# Designing a minibinder against a bacterial DinB-like domain-containing protein

The target is a bacterial DinB-like domain-containing protein.

Target sequence: MDPRYPTGKFVFDPQVTPEKRRISIVTIGSFPAELKAVLPLANFDRPYREGGWTGRQVVHHVADSHMNAFVRFRLALTEDKPTIKPYNEAEWAKLADSTTEDPAVSVQILDGLHRRWHRMLEAMSEADFARTAVHPDHGPVTNDWFLQLYAWHGRHHIGHIKLTAQ

Starting minibinder: MSEEKKKEFKEKLQKLYEEFKKEGESDEDFLVAGYKLFVDFFGMNNVDVDDFLEIYHELKSRN

In silico complex, binder last:
Amino acid sequence: MDPRYPTGKFVFDPQVTPEKRRISIVTIGSFPAELKAVLPLANFDRPYREGGWTGRQVVHHVADSHMNAFVRFRLALTEDKPTIKPYNEAEWAKLADSTTEDPAVSVQILDGLHRRWHRMLEAMSEADFARTAVHPDHGPVTNDWFLQLYAWHGRHHIGHIKLTAQ
Amino acid sequence: MSEEKKKEFKEKLQKLYEEFKKEGESDEDFLVAGYKLFVDFFGMNNVDVDDFLEIYHELKSRN
């Protein structure tokens, strides 16, 4: 198993069905509970691999990433083909709060964020999921693409957090 | 996923379906509950949505 991808790399499935969409929505809605279930096992000061982020940095990264995800959905829902601004996650992970702050603070962010995010996803129509944004690395992508990516992303980093226990 | 574990899960999913049918719960609620059971049974890092949906559809076709 490659410790960088404990759940495997993200692969978008273009055969989007209402059932698969519902499962992805549930996965995003359940993420804070899934995260909290693994945190007692974590070592927040230990990298999940050599040269990797510490468990602390991983938790704060997930909050950073999912705040950006929430905004990306909102932009795609309210603007015509908005351009997505990427961010340098490696440089963000080096910032003082990412390296020193109590992980519980980011868990609090995720609780509120995912509650609103889940509610937003539940209200989206077929047309809403078909709306697009322009990603600089992937080109035009839909809200279905974001949905699958972020359903994967939470579990991906839960995998990293679990690796710090070793 | 081992064939033994898959068979065990199928039995658990059938029991869950019967409970949902008895209580008058919707197909969507059963889908969600079934997937959560799948995740709990196999672990969140070891699940494939297509594997779950194959089992789910097989059950639905029999009932």

Every structure and outcome here is computed, and none rests on a binding measurement.

## Helix 3 and the loop before it

The starting binder is the template, the best design so far, against which a mutation is judged. Leu53Lys changes a helix 3 residue that rests against target Lys20 and Ile23. Predicted binding is much weaker, and the binder finds no reliable placement. Lysine probably covers Ile23 poorly while bringing positive charge up to Lys20.

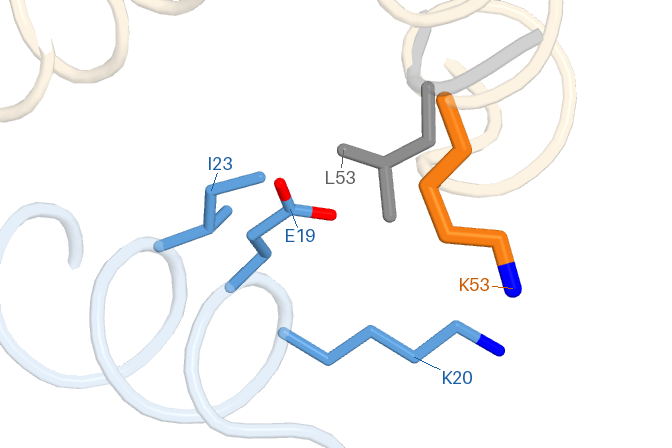
Leu53Lys overlaid on the template pose, with the old side chain gray, the new one orange, and target Glu19, Lys20 and Ile23 blue. Throughout, dashed lines are the polar contacts of just the one model drawn; the text counts only contacts that most of the models share.

One turn along, His57Gln replaces a histidine that lies against target Glu19 and hydrogen-bonds to it. The mutation is computed to be unfavorable, and the pose is uncertain. Glutamine can also donate a hydrogen bond, so the ring's shape may matter too.

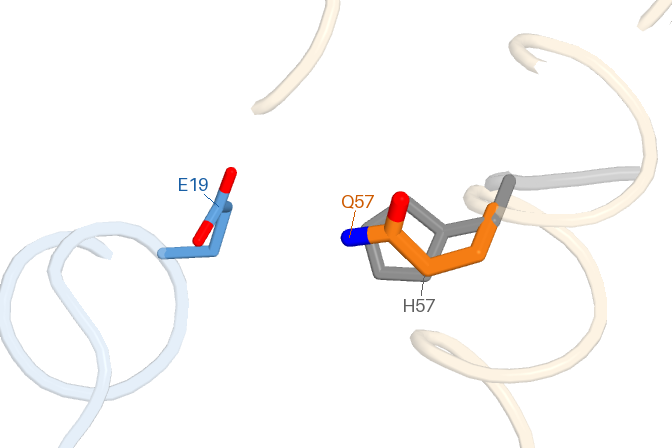
His57Gln beside target Glu19.

In the loop between helices 2 and 3, Asn45Val alters a residue that touches only target Thr7. Predicted binding is much stronger, and this design becomes the template. Valine keeps Thr7 and also reaches target Ile158 and Lys162. Their hydrocarbon portions likely suit a branched nonpolar side chain better than an amide.

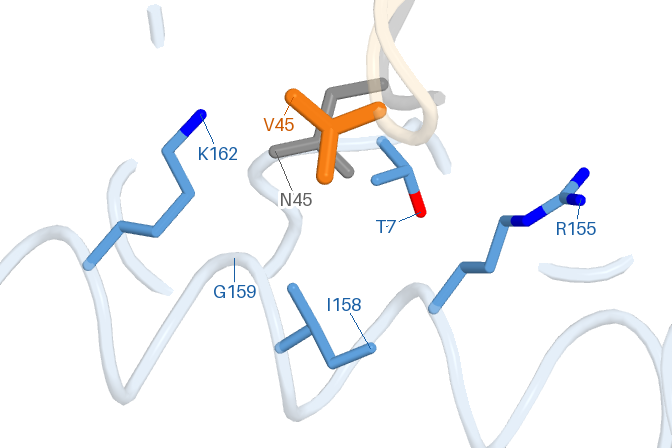
Asn45Val among target Thr7, Arg155, Ile158, Gly159 and Lys162.

Leu53Tyr puts an aromatic ring where leucine meets target Lys20 and Ile23. It is computed to be highly unfavorable, with no dependable pose. Nonpolar surface alone seems insufficient here, and the ring may be too bulky.

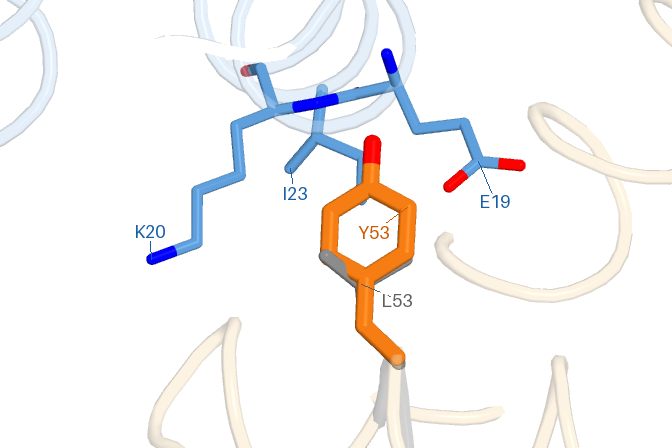
Leu53Tyr superposed on the template pose, near target Glu19, Lys20 and Ile23.

Back in the loop, Met44Phe changes a residue that contacts target Glu34, Arg155 and Ile158, with a backbone hydrogen bond to Arg155. This is computed to be favorable, so the template now carries Phe44 alongside Val45. Phenylalanine retains those interactions and adds target Thr27, while Val45 gains contact with Arg155. The broad, rigid ring plausibly fills the space between the target's helices more completely.

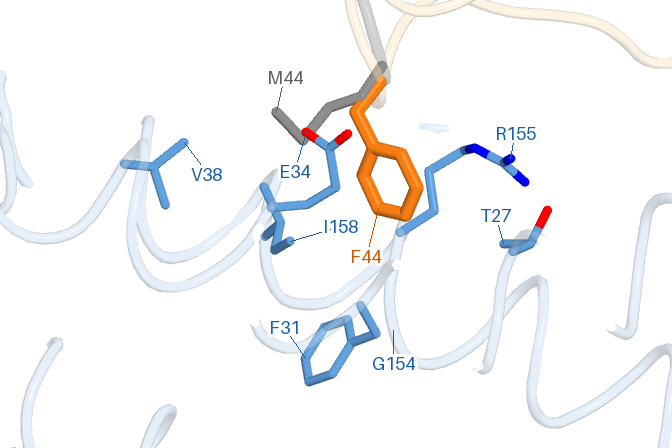
Met44Phe amid target Thr27, Phe31, Glu34, Val38, Gly154, Arg155 and Ile158.

## The edges of the interface and its loop contacts

Asp48Asn removes the charge from a loop residue with no lasting contact to the target. Predicted binding is far weaker. Asn48 stays off the target too, but Phe44 loses target Thr27 and its backbone bond to Arg155, and Val45 also loses Arg155. The effect looks indirect: the aspartate may hold the loop in the shape that presents these two side chains.

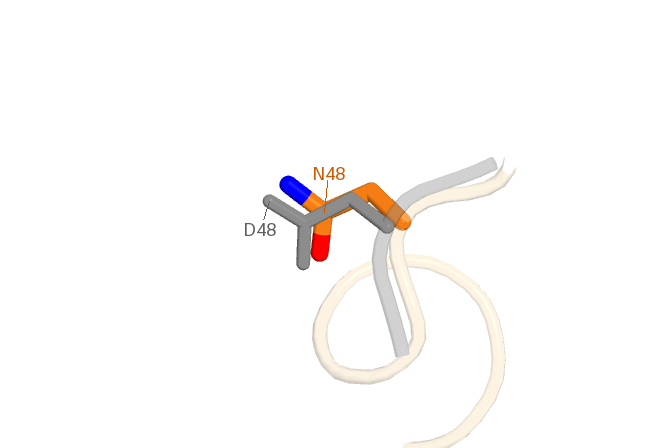
Asp48Asn, with no target residue near enough to draw.

Arg62Gln neutralizes a residue at the end of helix 3 that makes no steady target contact. Predicted binding is essentially unchanged, and the template keeps arginine. Glutamine is likewise clear of the interface.

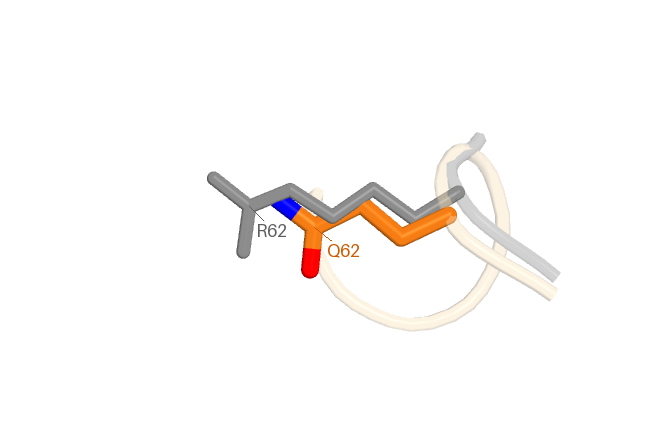
Arg62Gln, with no target residue in range.

Leu53Glu places an acid at the position that covers target Lys20 and Ile23. The design is computed to be strongly unfavorable. Glutamate forms a salt bridge with Lys20 and hydrogen bonds to its backbone and to target Thr17, and binder Tyr35 and Val47 pick up contacts with target Thr27 and Arg155, respectively. However, Glu53 gives up Ile23 and sits near the like charge of target Glu19, which loses its hydrogen bond to His57. Taken with the lysine and tyrosine designs, this suggests that a snug aliphatic fit on Ile23 outweighs added polar bonds.

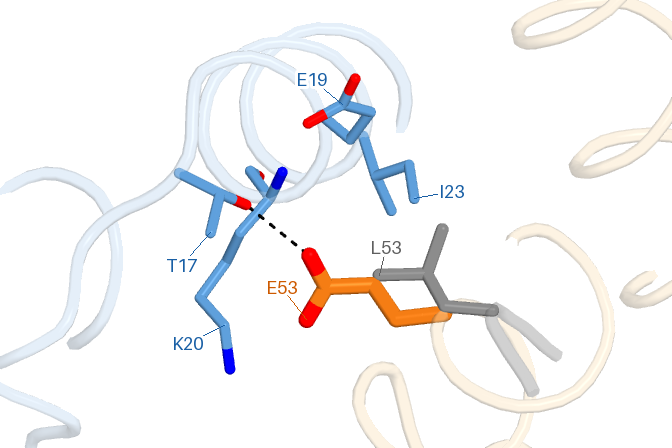
Leu53Glu with target Thr17, Glu19, Lys20 and Ile23.

Phe44Leu shrinks the side chain that spans target Thr27, Glu34, Arg155 and Ile158. The result is much weaker predicted binding. Leucine misses Thr27, the backbone bond to Arg155 disappears, and Val45 comes away from target Arg155, Ile158 and Lys162. The larger ring apparently helps seat its neighbor as well as itself.

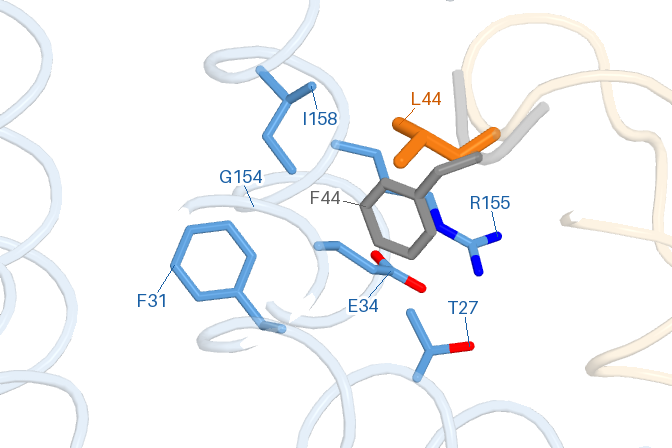
Phe44Leu surrounded by target Thr27, Phe31, Glu34, Gly154, Arg155 and Ile158.

## Helix 2 and the residues leading into it

Leu31Tyr enlarges a helix 2 residue lying against target Glu19 and Arg22. It is computed to be very unfavorable, and no convincing pose emerges. With no contacts to inspect, crowding is only a guess.

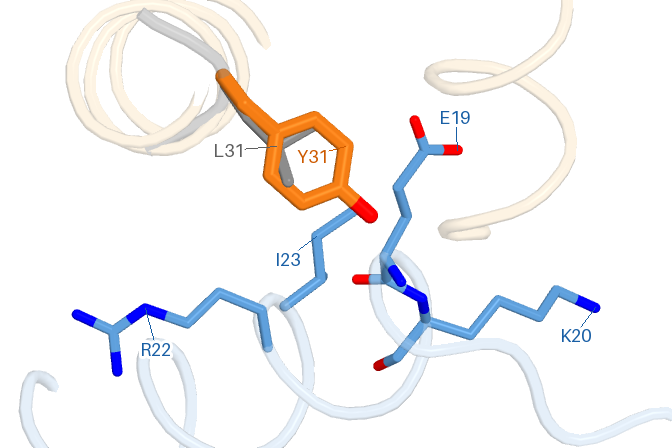
Leu31Tyr overlaid on the template pose, by target Glu19, Lys20, Arg22 and Ile23.

Leu31Lys instead puts a positive charge where leucine touches target Glu19 and Arg22. Predicted binding is again much weaker. Lysine makes a salt bridge with Glu19 but loses Arg22; elsewhere, Leu53 gains contact with Glu19, and binder Asp40 comes close to the like-charged target Glu34. Although both of its partners are charged, this position seems to need a compact nonpolar group against their hydrocarbon stems.

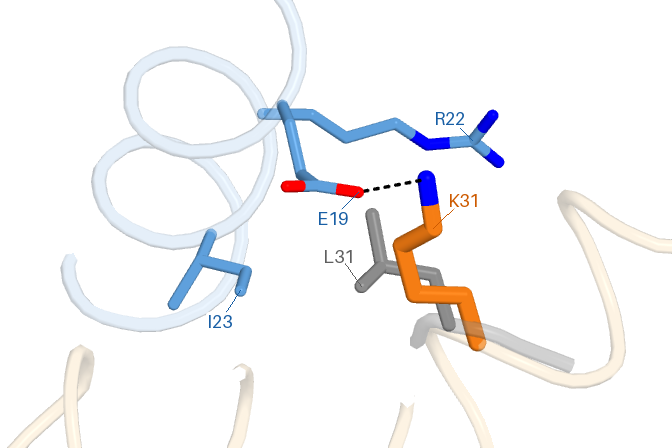
Leu31Lys next to target Glu19, Arg22 and Ile23.

In binder helix 1, Lys7Glu reverses the charge of a residue that does not engage the target. The mutation is computed to be about neutral and is not kept. Glutamate finds no partner on the target either.

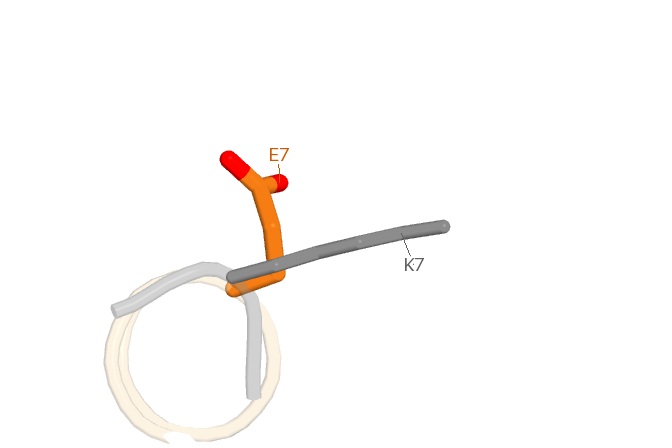
Binder Lys7Glu, too far from the target for any of its residues to appear.

Glu25Lys makes the opposite swap in the loop before helix 2, also at a position without stable target contacts. Predicted binding hardly moves, and Glu25 stays. The lysine remains off the interface, which probably explains the tolerance.

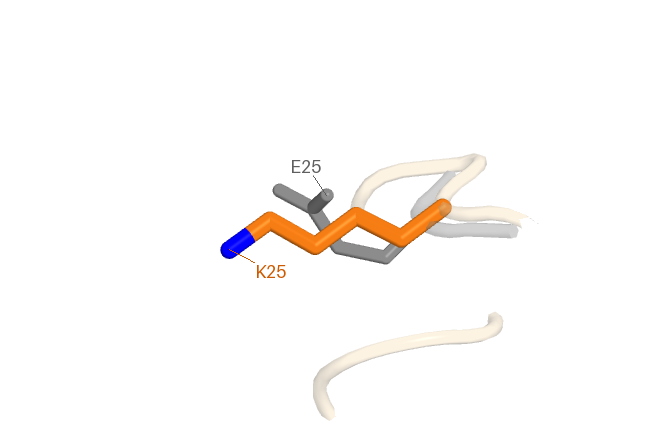
Glu25Lys, with no target residue close enough to show.

Glu28Asp shortens a helix 2 acid that both leans on target Arg22 and forms a salt bridge with it. Predicted binding stays about level, so the template is unchanged. Aspartate preserves the salt bridge, though the packing goes, as does Tyr35's hydrogen bond to target Arg155. Side-chain length seems to matter little while the charge pair survives.

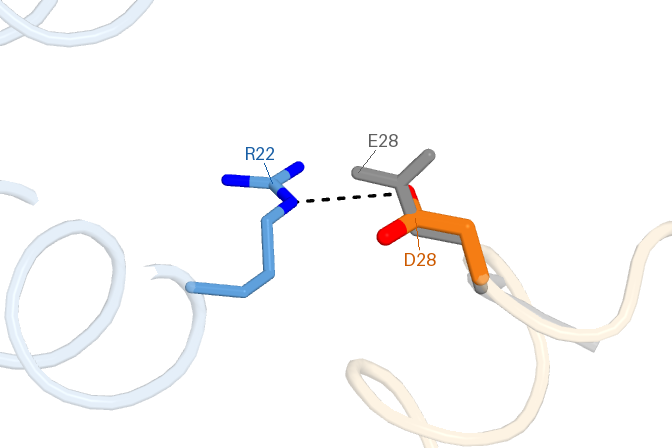
Glu28Asp facing target Arg22.

## Around target Ile23, Val26 and Arg155

Phe44Glu substitutes an acid for the ring contacting target Thr27, Glu34, Arg155 and Ile158. This is computed to be highly unfavorable. Glutamate touches only Ile158, and Val45 loses Arg155. No salt bridge forms with that arginine, and the nearby target Glu34 may repel the new charge. As with leucine, the ring's broad coverage is missing.

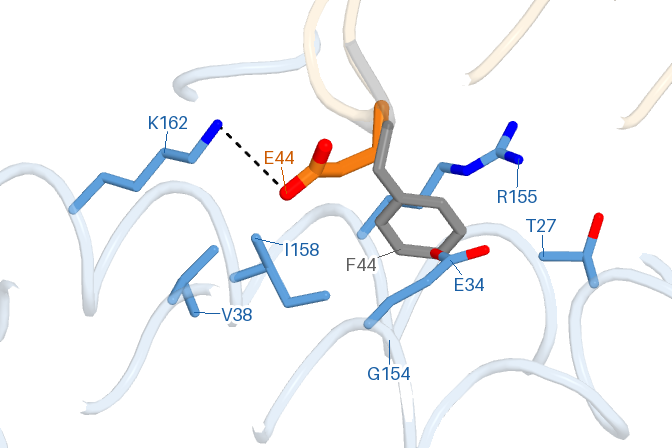
Phe44Glu among target Thr27, Glu34, Val38, Gly154, Arg155, Ile158 and Lys162.

Lys36Asp changes a helix 2 residue that lies across target Val26. Predicted binding is weaker. Aspartate only grazes the valine, suggesting that lysine's long hydrocarbon chain supplies useful cover, although the charge reversal could contribute too.

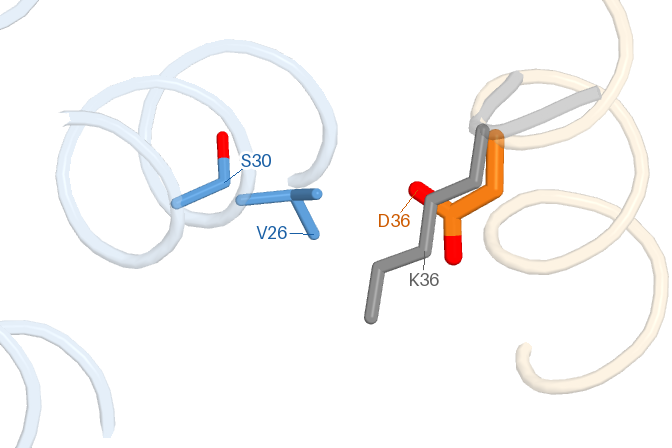
Lys36Asp near target Val26 and Ser30.

Next door, Tyr35Glu replaces a residue that rests on target Ile23 and hydrogen-bonds to Arg155. The design has far weaker predicted binding. Glutamate still touches Ile23 and makes a salt bridge with Arg155, but the binder shifts. Leu31 gains target Ile23 and Phe44 gains target Thr7, while Val32, Lys36 and Phe44 lose target Arg22, Val26 and Thr27, respectively. The tyrosine ring probably sets how the binder sits, which a charge pair cannot replace.

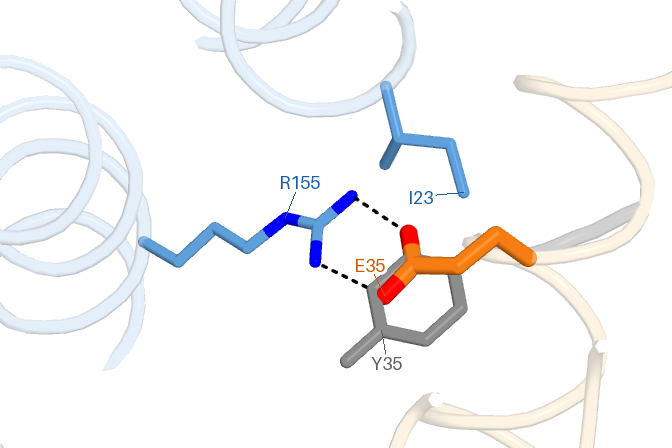
Tyr35Glu with target Ile23 and Arg155, the template binder superposed on the new pose.

Lys6Arg exchanges one basic residue for another at a helix 1 position with no regular target contact. It is computed to make little difference and is not carried forward. Arginine also stays out of the interface.

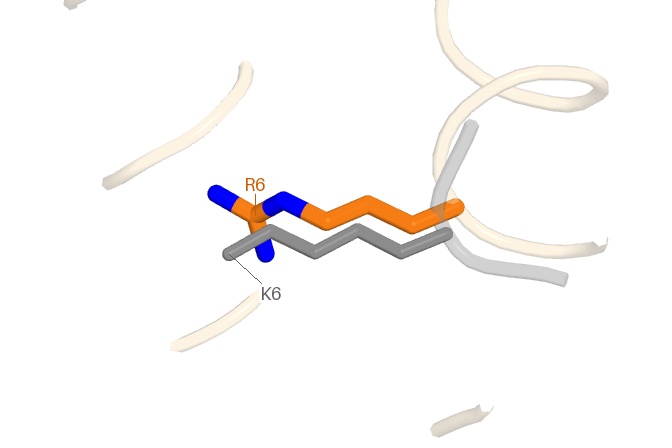
Lys6Arg, with no target residue nearby to draw.

Val49Tyr adds bulk to a helix 3 residue tucked against target Lys20 and Ile23. Predicted binding is much weaker, and the binder's placement becomes unreliable. A space suited to valine may be unable to hold the ring.

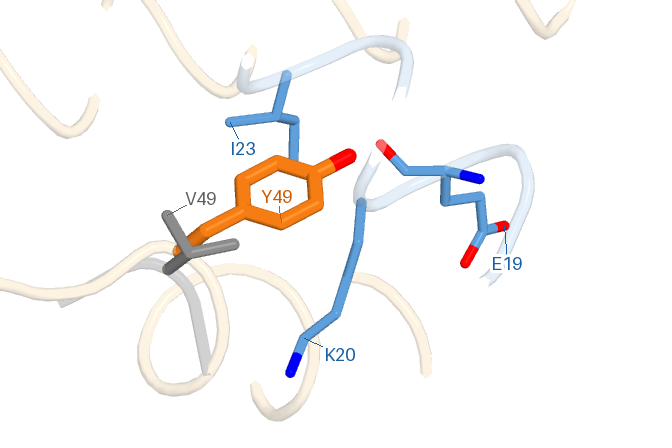
Val49Tyr overlaid on the template pose, beside target Glu19, Lys20 and Ile23.

## What the target wants

The best design overall is Met44Phe/Asn45Val, with a confidently modelled interface and much stronger predicted binding than the starting binder.

Final sequence: MSEEKKKEFKEKLQKLYEEFKKEGESDEDFLVAGYKLFVDFFGFVNVDVDDFLEIYHELKSRN

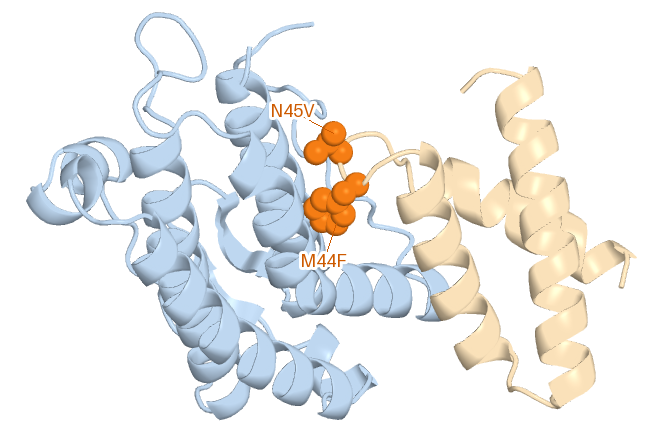
The final complex, with the target pale blue, the binder pale orange and the mutated side chains as orange spheres.

The predictions favor well-fitted nonpolar contact in two regions. In the binder's loop, they favor an aromatic ring at position 44, spanning target Thr27, Glu34, Arg155 and Ile158, and a small branched side chain at 45, against target Thr7, Arg155, Ile158 and Lys162. Asp48 is worth retaining, apparently to support that loop.

Along the target helix running from Glu19 to Val26, they favor compact aliphatic residues at binder positions 31, 49 and 53, tyrosine at 35, the long lysine at 36 and histidine at 57. Either acid serves at 28, opposite target Arg22. Binder Val32, Phe52 and Asp50, which pairs with target Lys20, also make contacts but remain untested. Binder positions 6, 7, 25 and 62 tolerate the substitutions tried.

The changes to avoid are tyrosine at 31, 49 or 53, leucine or glutamate at 44, and trading packing for charge. New salt bridges form at positions 31, 35 and 53, yet each comes with much weaker predicted binding.